# Side-chain preferences of a minibinder against a plant methyltransferase

The target is a putative S-adenosyl-L-methionine-dependent methyltransferase from Pentapetalae, possibly a single domain of the protein. Its site combines a largely hydrophobic helical surface, neighbouring strands, and a C-terminal segment that runs from a basic loop into a short strand.

Target sequence: MAMEWCPQAALQAYLHTLHLCKDQSNQDCSSTFGSTSCIIEPKCMEFVSALAAGKKARLMVQITSEGVTPLTVSLAVAAKQTGGRLIVCITQPLSHHHEYVEKMSKILFLENGLDGVVEFVYGIDPCLVVKQFKDIDFAVIDCKIEEHLKVLRIMNLNPNGSMVVLNNLHQSKRGGGGAFPDQVFKQKKGYESVTLPIGEGMELTRFRSNGKYQSKRCKRFHVTYED

Starting minibinder, 89 residues: MEERYRLTFKFDGEETSFTISEEEALRLLNNAEELADYLLEKSKNSEDAERLKKELDRMRDEFAKTGKIDYKEAVKLFLKVFRLLFELV

Predicted structure:
């Protein structure tokens, strides 16, 4: 199956995510995520949600040390839209704090129609965790995690096309590096990257189908007022 | 509370309805403008990105003059910018 962008799915996920961000901004829900950053970055949330849903991602992975983050909500909205699933790989051992955050997040997801799409997996070595999943369509990896480059090398990405988002680029523990995608993706062909100054730095990398030349023409879409 | 407008989206033989408010439409416009600026900076010589930026500038100018925004155009331009990102990545 060729990975073609679906503007309808992207729009629906964007608006759904935007609506959730607006509701949280009007309510004091910071304790639900255990971090105040989830409330402050709504542009990042809508953007990632639209990307994942528009790519029709069905298997999504988030690698995080913080548990549920604003991007977790973004990916959950996208998974609901695509009929897929989101695996949240937490790089710390299971703890009472993570159990509380997980429970409160499930309540929030249930109240917003996102129940049943998010699955938490805990592991000391995130590389061992990600090896369990094949044909990953979309991944979000926090560059604050020391092992993020190793995770990138070993992930089983969907050979028919996938996208990887690296967030918190400017907070990477390995320090600055000019050839970041080249260092990691040399074994993988047919990728393109763009770095955006969104949040603390975001890099988008798309892996296309083997040998497939991307068409320059896209199908037309139309938006009209409904009478 | 906030007035919402119903729009129809047609793509690839499918048709769906959705609603949008003025606040949401302005958010779409703002995010499309920021993303287009980033894409132009990173993807020099993109005629499509330059064309979309001119359309966005035109819509921003019209909003500044009239205080009104064309909701269907805001959605359309936003989706074109995101599609351009997908095509460039």
């Amino acid at each position: 199956m060729a990975m073609e962008w679906c503007p309808q799915a992207a729009l629906q996920a964007y608006l759904h995510t935007l609506h959730l961000c607006k509701d949280q901004s009007n309510q004091d829900c910071s304790s639900t995520f255990g971090s105040t950053s989830c409330i402050i970055e709504p542009k990042c949330m809508e953007f990632v949600s639209a990307l994942a849903a528009g790519k029709k991602a069905r298997l999504m992975v988030q690698i995080t040390s913080e548990g549920v983050t604003p991007l977790t909500v973004s990916l959950a909205v996208a998974a609901k839209q695509t009929g897929g699933r989101l695996i949240v790989c937490i790089t710390q051992p299971l703890s009472h704090h993570h159990e509380y955050v997980e429970k409160m997040s499930k309540i929030l997801f249930l109240e917003n129609g996102l129940d049943g799409v998010v699955e938490f997996v805990y592991g000391i070595d995130p590389c061992l965790v990600v090896k369990q999943f094949k044909d990953i369509d979309f991944a979000v990896i926090d560059c604050k995690i020391e092992e993020h480059l190793k995770v990138l090398r070993i992930m089983n990405l969907n050979p028919n096309g996938s996208m990887v988002v690296l967030n918190n680029l400017h907070q990477s523990k390995r320090g600055g590096g000019g050839a970041f995608p080249d260092q990691v993706f040399k074994q993988k062909k047919g990728y393109e990257s763009v770095t955006l100054p969104i949040g603390e730095g975001m890099e988008l990398t798309r892996f296309r189908s083997n040998g497939k030349y991307q068409s320059k023409r896209c199908k037309r879409f139309h938006v009209t007022y409904e009478d | 509370m906030e007035e919402r407008y119903r729009l129809t989206f047609k793509f690839d033989g499918e048709e769906t309805s959705f609603t949008i408010s003025e606040e949401e439409a302005l958010r779409l416009l703002n995010n499309a403008e920021e993303l287009a600026d980033y894409l132009l900076e990173k993807s020099k010589n993109s005629e499509d990105a330059e064309r979309l930026k001119k359309e966005l500038d035109r819509m921003r100018d019209e909003f500044a003059k009239t205080g009104k925004i064309d909701y269907k155009e805001a959605v359309k331009l936003f989706l074109k910018v995101f599609r351009l990102l997908f095509e460039l990545v």

At the outset, binder strand 1 pairs with target H222 to E226, while binder helices 1 and 3 cover target W5, L11, Y14 and F47. All structures and outcomes here are computed, and none has been confirmed by experiment. Each variant is made from, and compared with, the best design so far, called the parent. Residues belong to the binder unless marked as the target's.

## The paired strand and the helical surface

Variant 1 combines L to M at position 7 with F to R at position 78, and the pair is predicted to be detrimental to binding. M7 keeps the contacts with target V223 and Y225 and adds target T224. In helix 3, however, R78 hardly reaches target Y14, against which F78 rests. A charge probably suits this nonpolar site poorly.

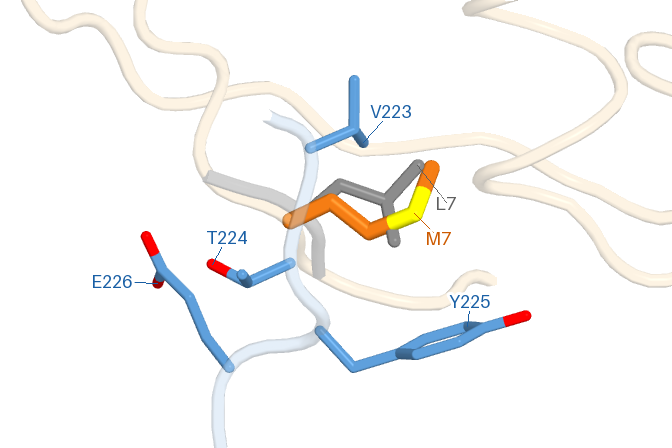
L to M at position 7 beside target V223 to E226, with the old side chain gray, the new one orange and the target blue. Throughout, dashed lines are the polar contacts of just the one model drawn; only those that persist from model to model count as bonds in the text.

With T to N at position 8, S to N at 17, R to V at 27 and K to Y at 72, predicted affinity falls in variant 2. N8 preserves the strand pairing, but N17 gives up a hydrogen bond to target E226, V27 the salt bridge to target E46, and Y72 the contact with target Y225. Any of these losses could contribute.

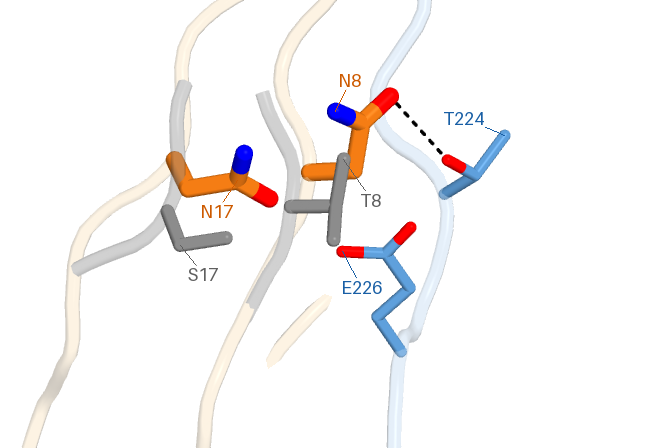
T to N at position 8 and S to N at 17, near target T224 and E226.

Carrying F to M at position 78 and L to K at 85, variant 3 forms a far weaker modelled interaction than the parent. The original side chains lie against target Y14 and F47, respectively. The variant cannot be placed reliably, so its contacts offer no explanation, although lysine plausibly disrupts a hydrophobic patch.

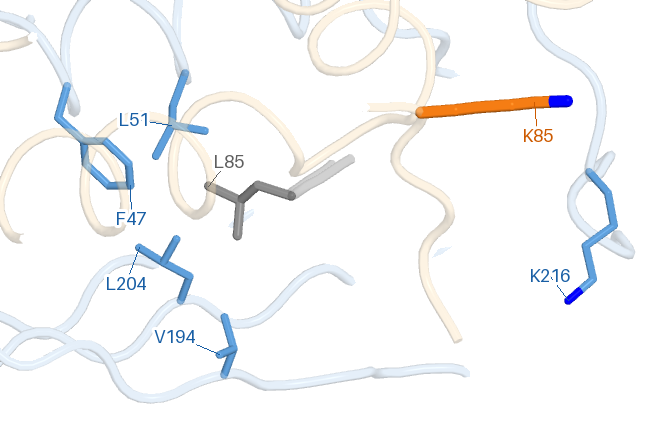
L to K at position 85, laid onto the parent's pose near target F47, L51, V194 and L204.

Variant 4, with F to I at position 82 and R to V at 83, looks like a worse binder than the parent in the prediction. I82 retains target W5 and F47 but no longer reaches target A50 and L51. V83 loses target F221 and a hydrogen bond to the backbone of target K219. These shorter, β-branched residues may both fill the site less well and destabilize the helix.

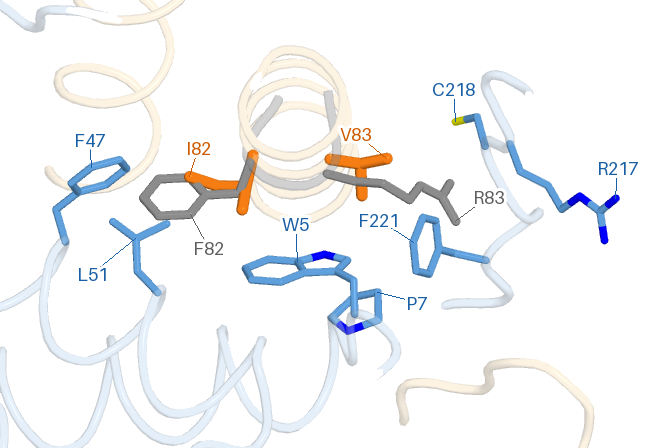
F to I at position 82 and R to V at 83, among target W5, F47, L51 and F221.

## Helix 3 and the target's terminal segments

Variant 5 introduces K to V at position 72 and E to Y at 87, and is predicted to bind more strongly, so it becomes the parent. V72 adds target T224 to the existing contacts with target V223 and Y225. Whereas E87 makes a backbone hydrogen bond to target R208, Y87 lies against target W5 and C218 and hydrogen-bonds to that tryptophan's backbone. Better packing at either end of helix 3 could explain the gain.

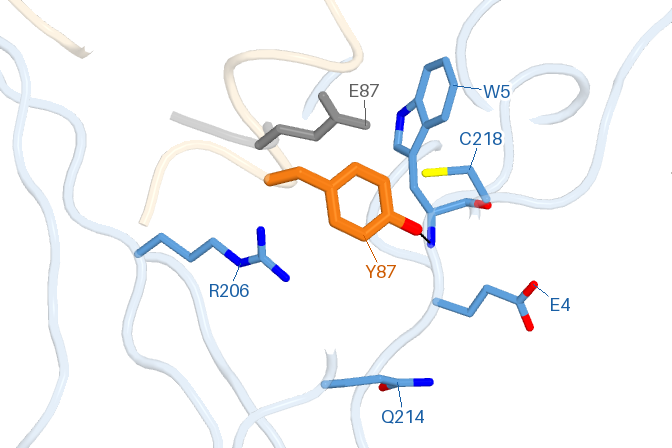
E to Y at position 87, with target E4, W5, R206 and C218.

In variant 6, R to Y at position 6 and F to A at 11 greatly reduce predicted binding. Y6 keeps the backbone pairing with target E226 but forfeits the salt bridge. F11 spans target C6, P7 and K219 to F221, while A11 only grazes target Q8. Removing a ring that bridges both ends of the target chain is the likelier cause.

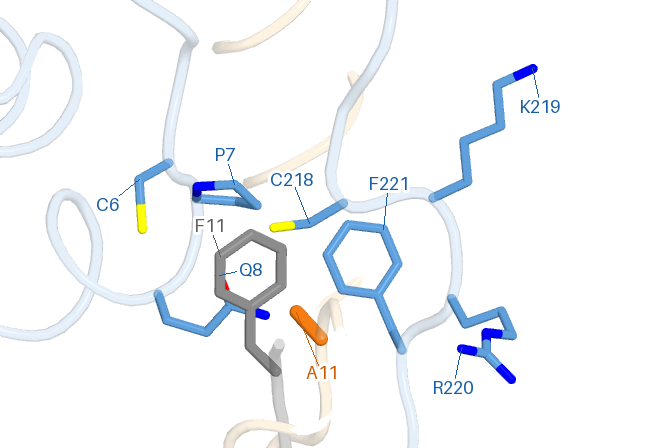
F to A at position 11, with target C6 to Q8 and C218 to F221.

Variant 7 brings Y to R at position 5, F to M at 82, R to D at 83 and V to L at 89, a set computed to benefit binding and therefore carried forward. R5 gains a contact with target Y225, and M82 exchanges target L51 for target W5. D83 adds a salt bridge to target R217 and hydrogen bonds to target W5 and the backbone of target C218, suggesting that an acid complements this basic loop. L89 extends to target S193, V194 and L204. No single edit can be credited.

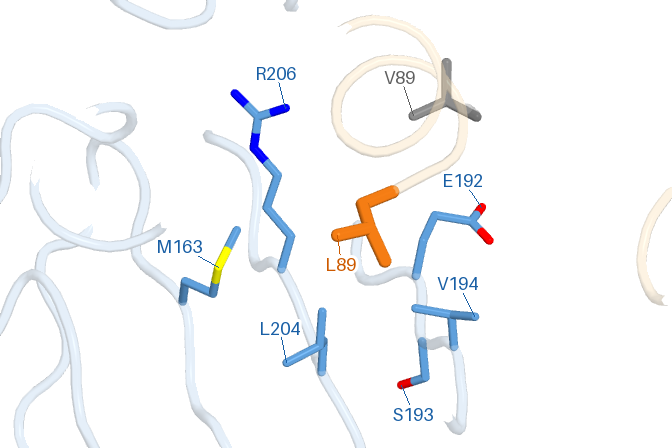
V to L at position 89, with the old binder laid onto the new pose near target E192 to V194, L204 and R206.

## The hydrophobic centre and the strand edge

With F to L at position 18 and L to H at 35, the expected affinity of variant 8 falls sharply. F18 in strand 2 covers target L11 and L15, but L18 reaches only the former. H35 in helix 1 keeps target F47 and loses target L196. One smaller and one more polar side chain apparently leave this hydrophobic surface less well covered.

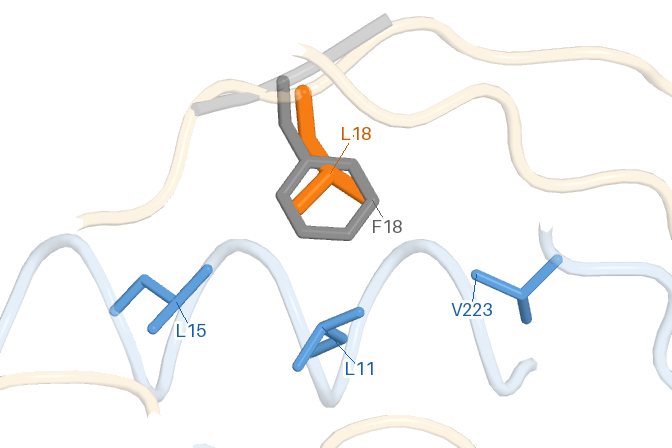
F to L at position 18, with target L11, L15 and V223.

Carrying T to V at position 8 and Y to E at 87, variant 9 matches the parent in predicted binding and is not retained. V8 replaces a hydrogen bond to target E226 with packing and keeps its backbone bond to target T224. In this parent Y87 rests on target R217, as does E87, so the ring seems dispensable here.

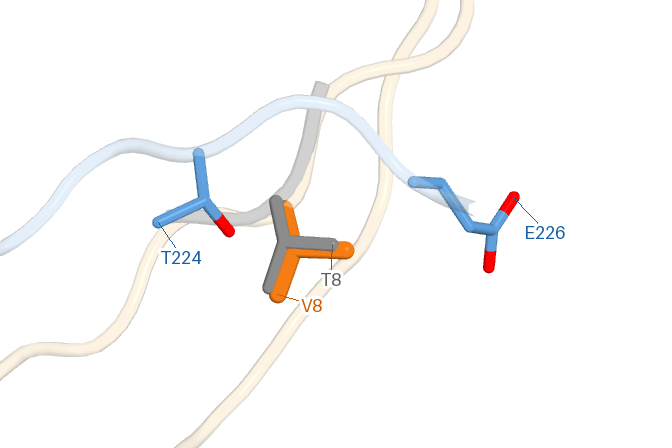
T to V at position 8, beside target T224 and E226.

Variant 10, with K to R at position 10, E to Q at 23, V to L at 72 and M to S at 82, is modelled as a far worse binder. R10 and L72 keep the earlier contacts and each add a hydrogen bond. Q23, however, loses the salt bridge to target K22, and S82 all but abandons target W5, F47 and A50. A small polar side chain probably leaves a costly gap there.

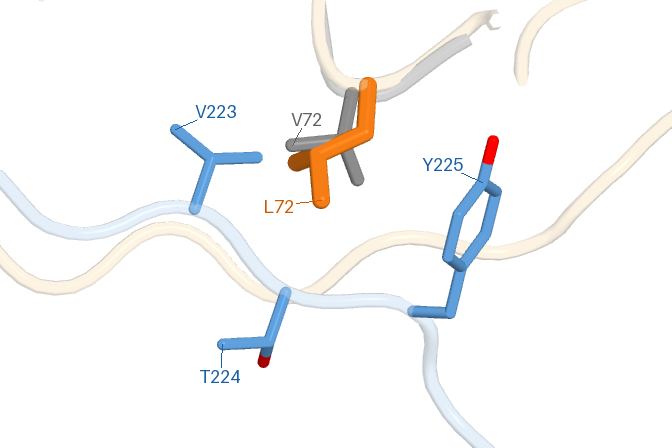
V to L at position 72, against target V223 to Y225.

Variant 11 has R to K at position 6 and D to F at 12, and is predicted to bind about as strongly as the parent, which stays. K6 loses the salt bridge to target E226 but holds the backbone pairing. F12 meets target M3, where D12 has no stable partner. Either both changes matter little or they offset each other.

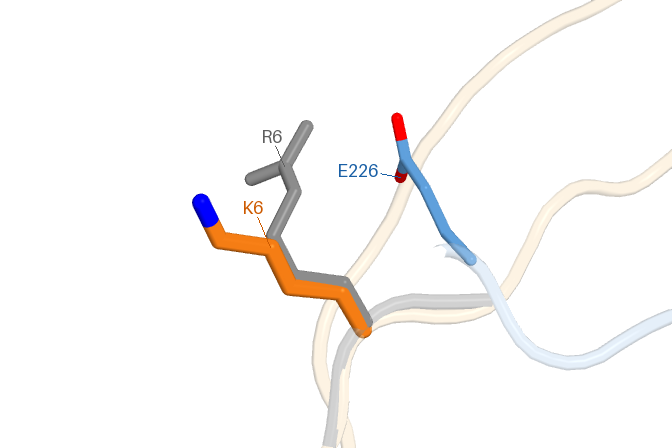
R to K at position 6, beside target E226.

## Helix 3 and the interface rim

In variant 12, E to Q at position 34 and F to W at 78 improve predicted binding, and both pass into the parent. Q34 surrenders a salt bridge to target K43. F78 contacts only target Y14, whereas W78 also reaches target A10, L11 and A50. The larger indole plausibly fills space between the target's helices, though the two edits are not tested separately.

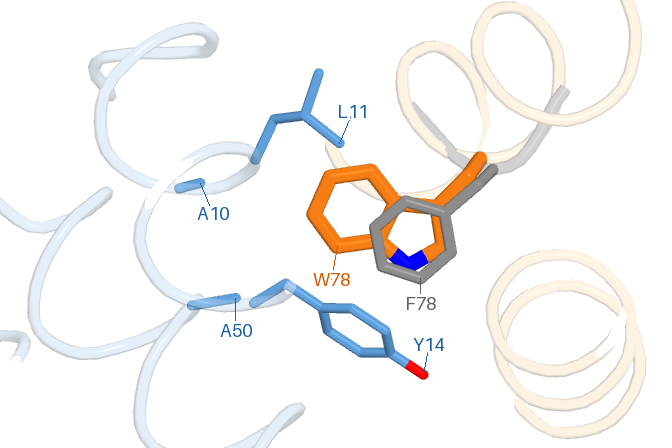
F to W at position 78, among target A10, L11, Y14 and A50.

Variant 13 pairs R to K at position 5 with D to Q at 70, edits predicted to be neutral and not kept. Both positions largely lose contact with target Y225, including the hydrogen bond from D70. These peripheral contacts appear to contribute little.

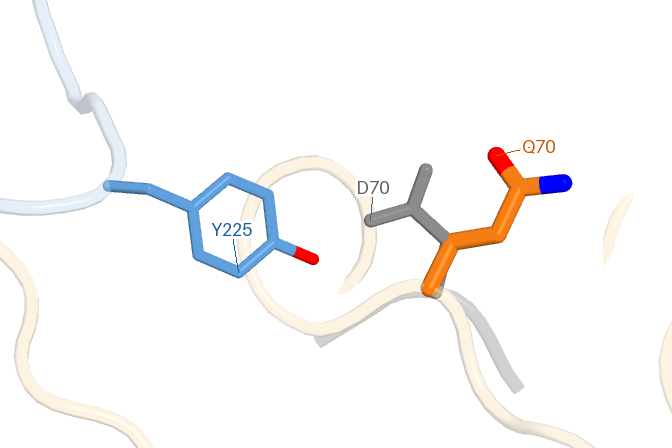
D to Q at position 70, near target Y225.

With W to F at position 78 and D to G at 83, computed affinity falls in variant 14. F78 again touches only target Y14, while G83 loses the salt bridge to target R217 and the hydrogen bonds to target W5 and C218. Glycine may also loosen the helix. The result fits a role for W78, D83 or both.

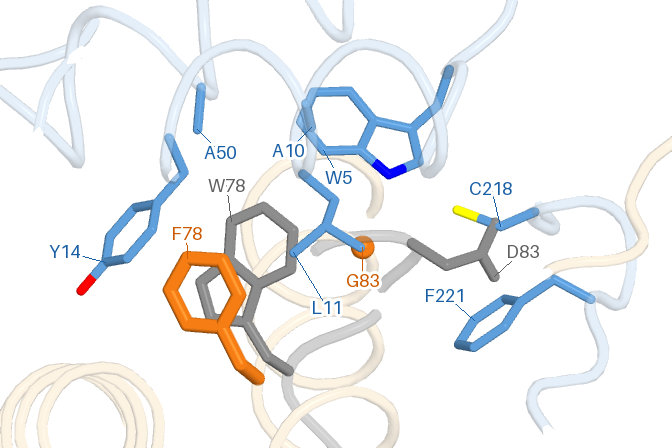
W to F at position 78 and D to G at 83, with target W5, L11, Y14 and C218.

Carrying E to S at position 15 and D to N at 70, variant 15 forms a modelled interaction comparable to the parent's, and the parent stands. Position 15 scarcely meets target Q8 with either residue. N70 preserves the hydrogen bond to target Y225, so neither negative charge seems necessary.

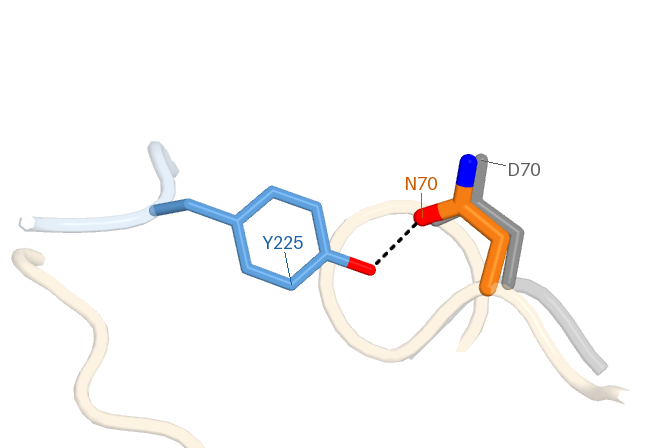
D to N at position 70, near target Y225.

Variant 16, with R to M at position 6 and L to F at 26, looks neither better nor worse in predicted binding and is set aside. M6 loses the salt bridge to target E226 while keeping the backbone bond, again suggesting that the charge is optional. Position 26 makes no lasting target contact with either side chain.

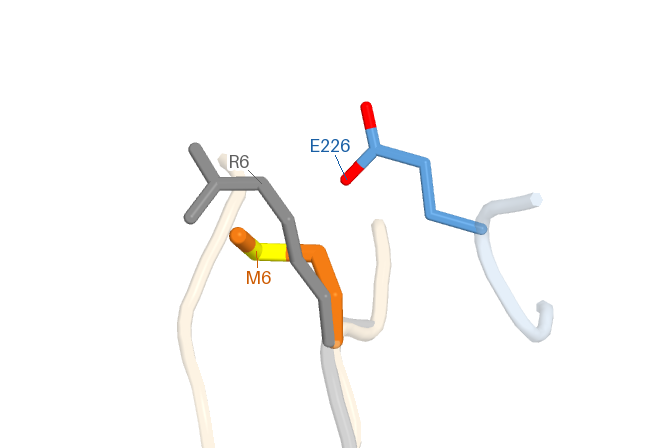
R to M at position 6, beside target E226.

## The interface as a whole

The best design is variant 12, predicted to bind far better than the start. Its accumulated edits give R5, Q34, V72, W78, M82, D83, Y87 and L89.

Final sequence: MEERRRLTFKFDGEETSFTISEEEALRLLNNAEQLADYLLEKSKNSEDAERLKKELDRMRDEFAKTGKIDYVEAVKLWLKVMDLLFYLL

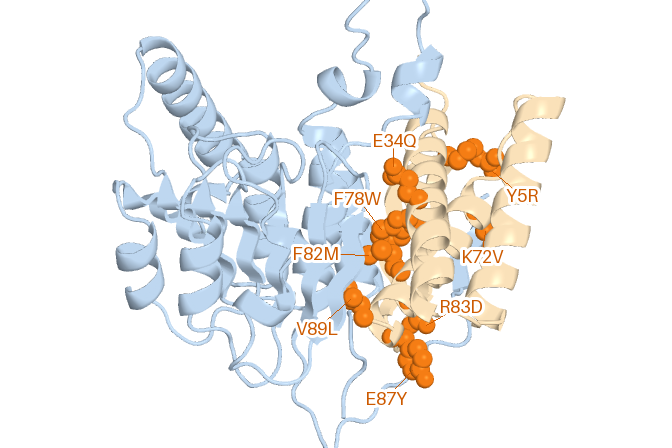
The final complex, with the target pale blue, the binder pale orange and side chains that differ from the start as orange spheres.

Because every variant combines edits, preferences at single positions remain inferences. The predictions favor a hydrophobic face on helix 3: tryptophan at 78 between the target's helices, methionine or phenylalanine at 82, and leucine at 85 against target F47, flanked by valine at 72 and leucine at 89. Aspartate at 83 appears to suit target W5 and R217. Elsewhere they favor aromatic rings at 11 and 18, leucine at 35, and a strand 1 whose backbone pairs with target H222 to E226.

Positions 5, 6, 8, 70 and 87 tolerate some variation. The predictions argue against shrinking the side chains at 11, 18 or 82, placing charged or polar groups at 35, 78 or 85, and putting valine or glycine at 83.